The starting design was a nanobody of 113 residues, modelled against a bacterial DUF3805 domain-containing protein.

Target sequence: MSFPQLDMSHPIFRDYTWELDVVPPWRVEDCEHCLEFTQPESAGAVHISGAWKSNGVVSETEMLSQVTEHCSDDAEPEKVRCGAFAGYVAEYVDWQEGTFWKKWFVARGRSLLFISYNCPQGDEDFETEEVTSLLSSLRSK

Starting nanobody: DVQLVESGGGLVQPGGSLRLSCAASESNFEKLLMAWYRQGPGEQRELVAVIYPRGTAFYADSVKGRFTISRDNAKNMVYLLMSNLRPEDTAVYYCNRKGSGPWGQGTQVTVSS

The predicted pose of the binder on its target:
């Protein structure tokens, strides 16, 4: 198995181990593999999903490898805190889609969260403060 | 045409050091994330180290503190300095953009007995 790998053998996505405040006007939808957060007339959407590591705490290396795997080459990670969770964030533009992406890979203990925000290129700053505020309420259950 | 040529492997005693080199023919090399992978006998290829265009690097837990990745964008080169080598580091080492083909032939590192 390649470094760095999370143990995906247990039903992590059925054991909800985190929560956040969904303060109006934010709305949430439960999708098959994630939660989707939107605001009325928003430019984009936030998606949150999680994984739970069966053995040991989530390491910085594990979070950084997620950036490498899921973001463009020029999306260098920076340290970030989202409420009680800490880790790395990166942003990039998908030029083929014309889409701006911002992705967070943050953890607390055994809980790893995959968070993304995407919107049309050019709208990157439309709801930045609102997204930051939403994520600031993240905490363990 | 992208070509990746690894070199610098060899036979070394436990505790020894080696420096691997990778020459890339990529025209936009300075904008690419580069990585070292390794594949031991009967094993799948695994990520060893990553280096971003501006020099940020990270490492597999098994090599952290012993290996150092670096790059020279002017020469289109990536390096892996391996220190305190162990028998379990025995493998063919490859450099690659993100683990997607094409792969070079690699360079064999053998840590003796």
């Amino acid at each position: 198995m390649s470094f760095p790998q999370l143990d995906m053998s247990h039903p992590i996505f059925r054991d909800y181990t985190w929560e956040l405040d969904v303060v109006p006007p934010w709305r949430v939808e439960d999708c098959e593999h994630c939660l989707e957060f939107t605001q009325p007339e928003s430019a984009g959407a936030v998606h949150i999903s999680g994984a739970w590591k069966s053995n040991g705490v989530v390491s910085e290396t594990e979070m950084l490898s997620q950036v490498t795997e899921h973001c463009s080459d020029d999306a260098e990670p920076e340290k970030v805190r989202c409420g009680a969770f800490a880790g790395y964030v990166a942003e990039y533009v998908d030029w083929q889609e014309g889409t701006f992406w911002k992705k967070w890979f943050v953890a607390r203990g055994r809980s790893l969260l995959f968070i993304s925000y995407n919107c049309p290129q050019g709208d990157e700053d439309f709801e930045t403060e609102e997204v930051t505020s939403l994520l600031s309420s993240l905490r363990s259950k | 045409d992208v070509q990746l040529v690894e070199s610098g492997g060899g036979l070394v005693q436990p505790g020894g050091s080696l420096r691997l080199s990778c020459a890339a023919s990529e025209s936009n090399f300075e904008k690419l994330l580069m990585a070292w992978y390794r594949q031991g006998p009967g094993e799948q290829r695994e990520l060893v180290a990553v280096i971003y265009p501006r020099g940020t690097a990270f490492y597999a837990d098994s090599v952290k503190g012993r290996f150092t990745i670096s790059r020279d964008n002017a020469k289109n080169m990536v390096y892996l300095l391996m220190s305190n080598l162990r028998p379990e580091d025995t493998a063919v080492y490859y450099c690659n953009r993100k683990g997607s083909g094409p792969w070079g032939q690699g360079t064999q590192v053998t840590v003796s007995s």

Numbering is sequential along each chain, not by an antibody scheme. The nanobody sat across a target helix bearing L64, T68 and E69, and an acidic loop bearing D73, E76 and P77. Its CDR1 and CDR3 converged on D73, while CDR2 reached from the helix to E76 and P77. All structures and binding effects here are computed, and only experiments could confirm them. Each trial modified the incumbent, the best design up to that point.

## Trial 1: position 98

The substitution was K to Q at position 98, in CDR3. The lysine lay against target D73, formed a salt bridge with it, and hydrogen-bonded to the backbone of target C71. The variant ranked far lower and could not be placed reliably. Glutamine can donate hydrogen bonds but is neutral, so the lost charge probably mattered.

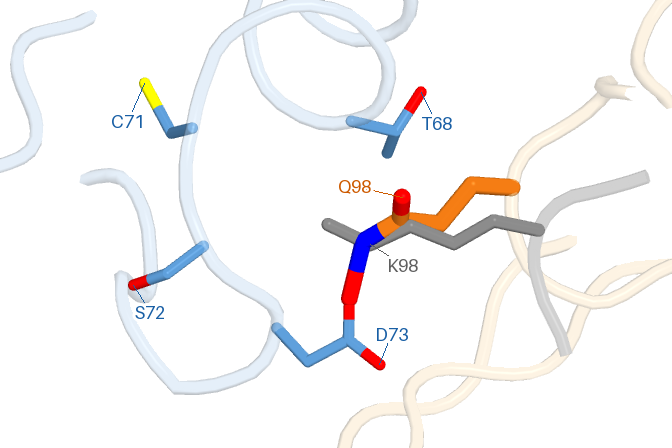
K to Q at position 98 near target T68, C71 and D73, with the old side chain gray, the new one orange and target residues blue. Each close-up shows one of several predicted models, with close polar atoms joined by dashes; the text counts only contacts that most of the models share.

## Trial 2: positions 52 and 54

CDR2 received Y to L at position 52 and R to F at position 54. Both original residues rested against target E76, and Y52 also met P77. The pair was predicted to impair binding severely, leaving no dependable pose. Losing a broad ring over the proline, or a positive charge beside the glutamate, could each explain this.

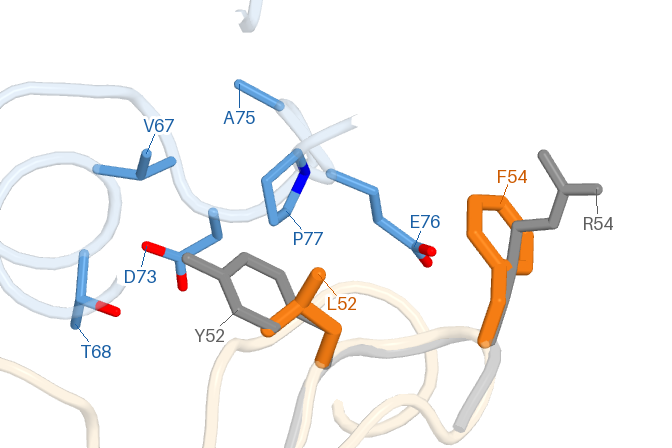
Y to L at position 52 and R to F at position 54, overlaid on the earlier pose near target E76 and P77.

## Trial 3: positions 58 and 97

F to T at position 58 came with R to V at position 97. F58 contacted target L64, and R97 formed a salt bridge with target D73. This design was expected to be a much weaker binder, and its position was uncertain. A hydrophobic contact and a charge pair were altered together, so neither can be blamed alone.

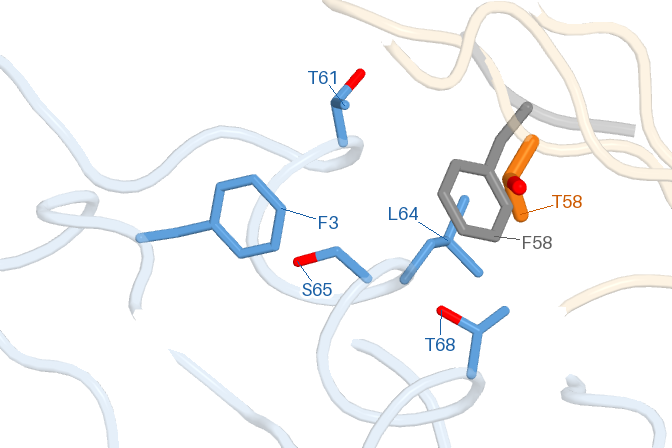
F to T at position 58, with target T61, L64 and T68.

## Trial 4: positions 32 and 54

This trial combined L to S at position 32 with R to Y at position 54. L32 only grazed target D73, while R54 leaned on target E76. The variant ranked far lower, with no trustworthy placement. As in trial 2, an aromatic ring replaced the arginine near an acid, though serine may also have unsettled CDR1.

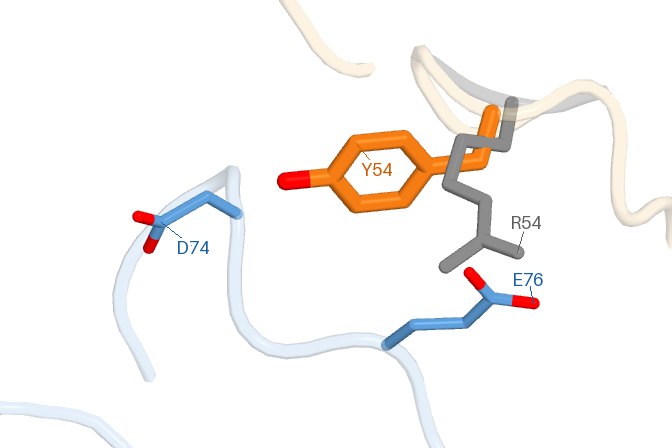
R to Y at position 54, beside target D74 and E76.

## Trial 5: position 30

The substitution was E to S at position 30, a CDR1 site without lasting target contact. Predicted binding was essentially unchanged, and the starting design remained the incumbent. Serine made no consistent contact either, suggesting that this position was too remote for its charge to matter much.

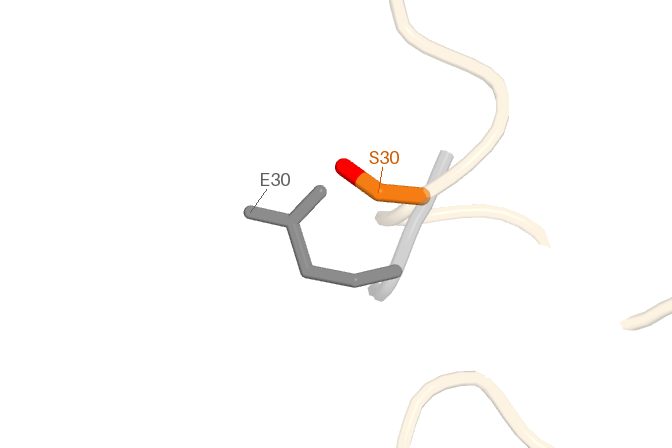
E to S at position 30, with no target residue near enough to draw.

## Trial 6: position 99

Next came G to K at position 99, where the CDR3 glycine had no persistent contact with the target. The substitution was predicted to improve binding greatly, and this variant became the incumbent.

K99 lay against target E69 and formed a backbone hydrogen bond with it, while binder K98 gained a hydrogen bond to the backbone of target T68. Replacing flexible glycine may have steadied CDR3 against the helix. Positive charge should also suit this acidic surface, although no new salt bridge appeared.

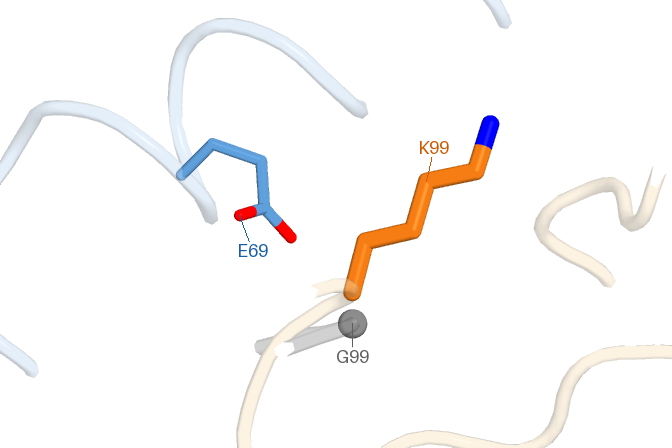
G to K at position 99 beside target E69, with the old binder overlaid on the new pose.

## Trial 7: positions 33 and 100

L to V at position 33 was paired with S to F at position 100. L33 nestled against target T68 and D73, with a backbone hydrogen bond to the latter; S100 just brushed target E69. A much weaker binder was expected, and no pose was convincing. Valine may have been too short, or phenylalanine too bulky beside the helix.

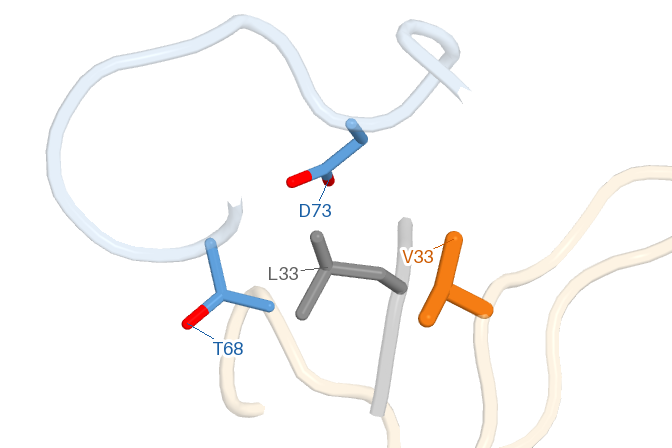
L to V at position 33, with target T68 and D73.

## Trial 8: position 50

The substitution was V to F at position 50, whose valine contacted target T68. The variant ranked lower. Phenylalanine reached both L64 and T68, binder Y52 picked up target A75, and binder D61 gained a backbone hydrogen bond with target T61. However, binder L47 lost target L64. The larger ring may have shifted the fit, so extra contacts brought no benefit.

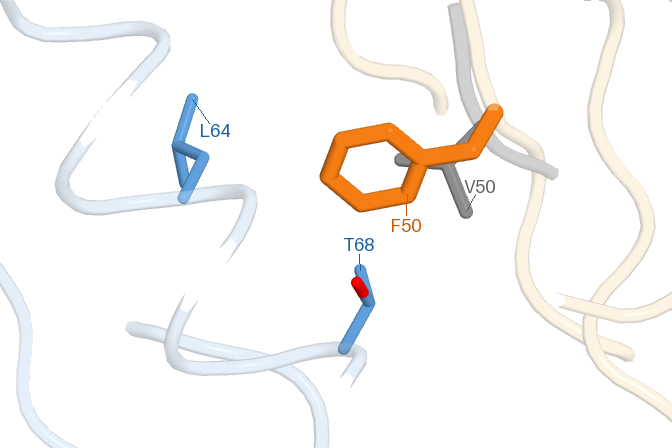
V to F at position 50, with target L64 and T68.

## Trial 9: position 98

This trial made K to R at position 98. In the incumbent, the lysine touched target T68 and E69, hydrogen-bonded to the T68 and C71 backbones, and paired with D73. The ranking hardly moved, and lysine stayed. Arginine kept the hydrogen bonds and salt bridge, though not the packing, and binder V50 gained target L64. Set beside the glutamine result, this suggests that positive charge was the important feature.

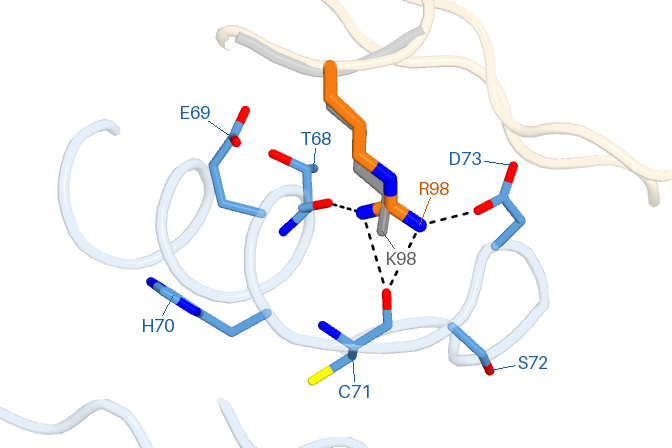
K to R at position 98, among target T68, E69, C71 and D73.

## Trial 10: positions 33 and 58

L to K at position 33 accompanied F to K at position 58. L33 sat against target T68 and D73, and F58 now covered target L64 and P77. Together they were predicted to impair binding heavily, with no reliable arrangement of the complex. Even on an acidic target, lysine is probably a poor replacement for hydrophobic packing.

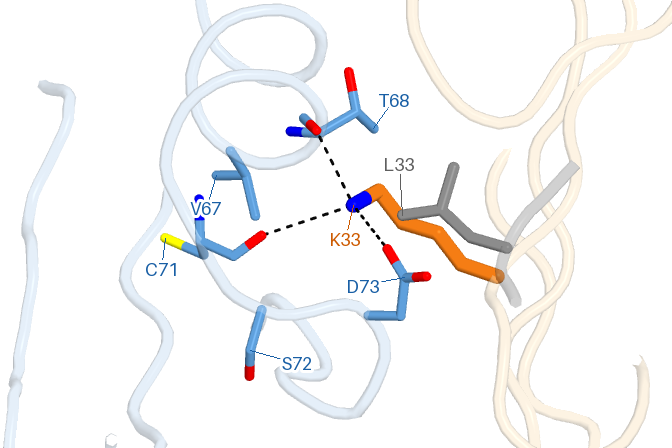
L to K at position 33, near target T68, C71 and D73.

## Trial 11: position 33

L to T at position 33 was tried alone, replacing the leucine against target T68 and D73. It ranked far lower and could not be positioned with confidence. Threonine has the same backbone hydrogen-bonding groups, so the loss points to leucine's side chain, whose size and hydrophobic shape seemed to fit here.

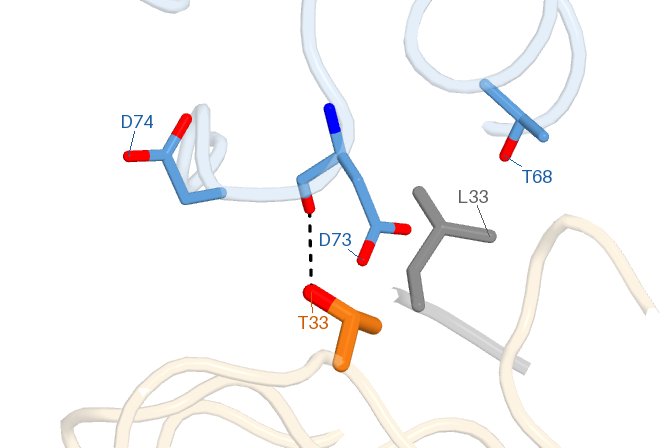
L to T at position 33, with target T68, D73 and D74.

## Trial 12: positions 33 and 58

The substitutions were L to F at position 33, against target T68 and D73, and F to S at position 58, over target L64 and P77. Predicted binding was far weaker, and the pose was unresolved. The ring may have crowded position 33, or serine may have left the hydrophobic patch uncovered.

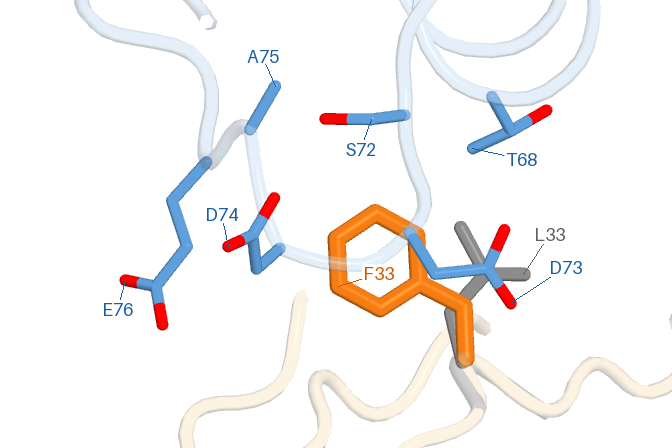
L to F at position 33, overlaid on the earlier pose near target T68 and D73.

## Trial 13: position 99

K to R at position 99 replaced the lysine that lay against target E69 and made a backbone hydrogen bond with it. The variant ranked about level with the incumbent and was not kept. Arginine preserved both interactions, and binder V50 gained target L64. Either long, basic side chain apparently served.

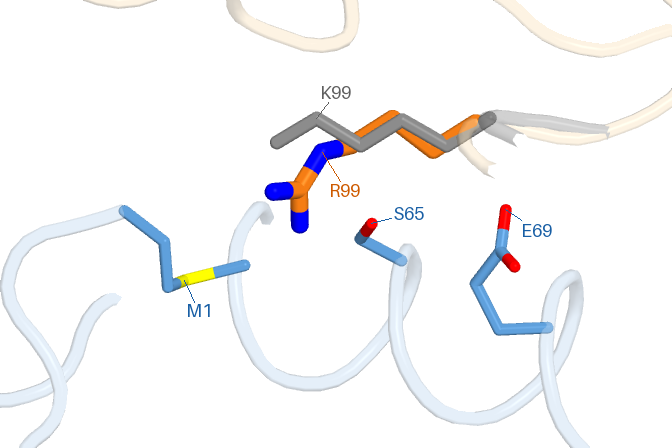
K to R at position 99, with target S65 and E69.

## Trial 14: positions 58 and 98

F to I at position 58 was combined with K to V at position 98. F58 covered target L64 and P77, while K98 linked target T68, E69, C71 and D73. The expected result was a far weaker binder, without a credible pose. Valine lacks the charge that earlier trials favored, which could suffice as an explanation, so isoleucine's effect remained unknown.

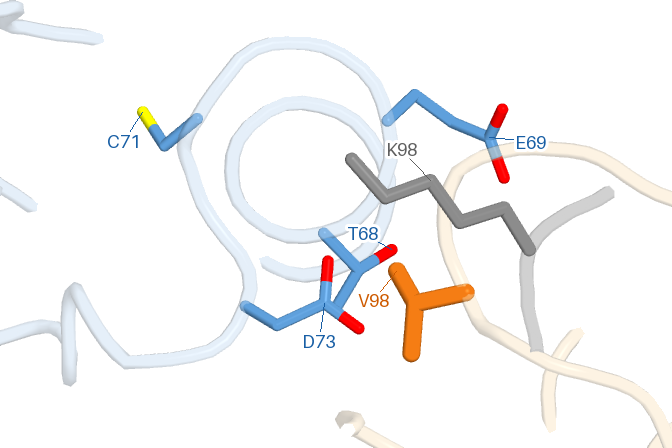
K to V at position 98, overlaid on the earlier pose near target T68, E69, C71 and D73.

## Trial 15: positions 31 and 101

K to R at position 31 came with G to D at position 101. K31 skimmed target D73, and G101 had no regular contact. The pair was predicted to improve binding, and the variant became the incumbent.

R31 still only skimmed D73, and D101 made no lasting contact. Binder V50 moved from target T68 to L64, binder L47 lost target S65, and binder K98 lost its hydrogen bond to the T68 backbone. These contacts do not explain the gain, and neither substitution can be credited alone.

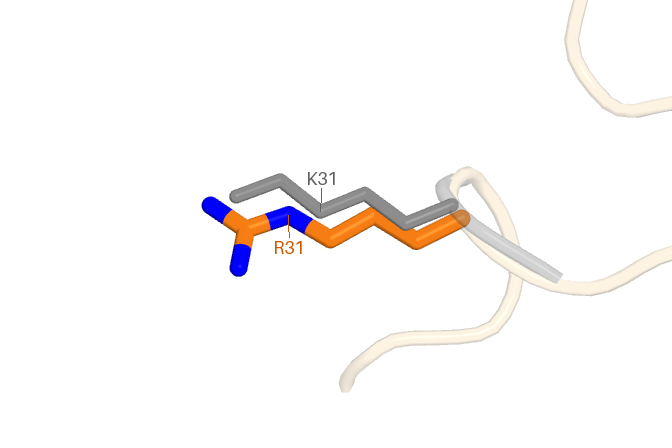
K to R at position 31, with no target residue within drawing range.

## The resulting design

The best design, from trial 15, ranked far higher than the start and had a confidently modelled interface. It carried K to R at position 31, G to K at position 99 and G to D at position 101.

Final nanobody: DVQLVESGGGLVQPGGSLRLSCAASESNFERLLMAWYRQGPGEQRELVAVIYPRGTAFYADSVKGRFTISRDNAKNMVYLLMSNLRPEDTAVYYCNRKKSDPWGQGTQVTVSS

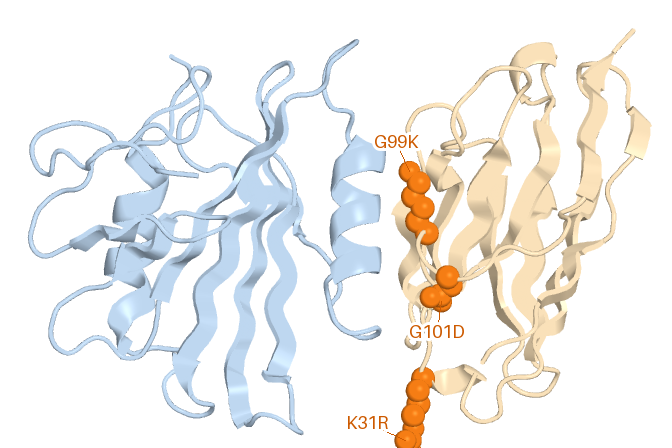
The final complex, with the target pale blue, the binder pale orange and side chains that differ from the start as orange spheres.

## What this target wants

The predictions favor positive charge in CDR3, facing the target's acidic residues. Binder R97 paired with target D73. Lysine or arginine suited positions 98 and 99, which in the final model joined S100 in hydrogen bonding to target E69; K98 no longer showed its D73 salt bridge.

They also favor well-fitted hydrophobic side chains: leucine at 33 against target T68 and D73, and valine rather than phenylalanine at 50. Binder L47 and F58 covered target L64, while Y52, T56 and F58 held the loop at E76 and P77. Positions 52, 54, 58 and 97 were only changed in pairs, so keeping them is prudent, though their individual importance is unproven.

The predictions argue against neutralizing position 98, putting a small polar residue at 33, or trading hydrophobic contacts for lysines simply because the target is acidic.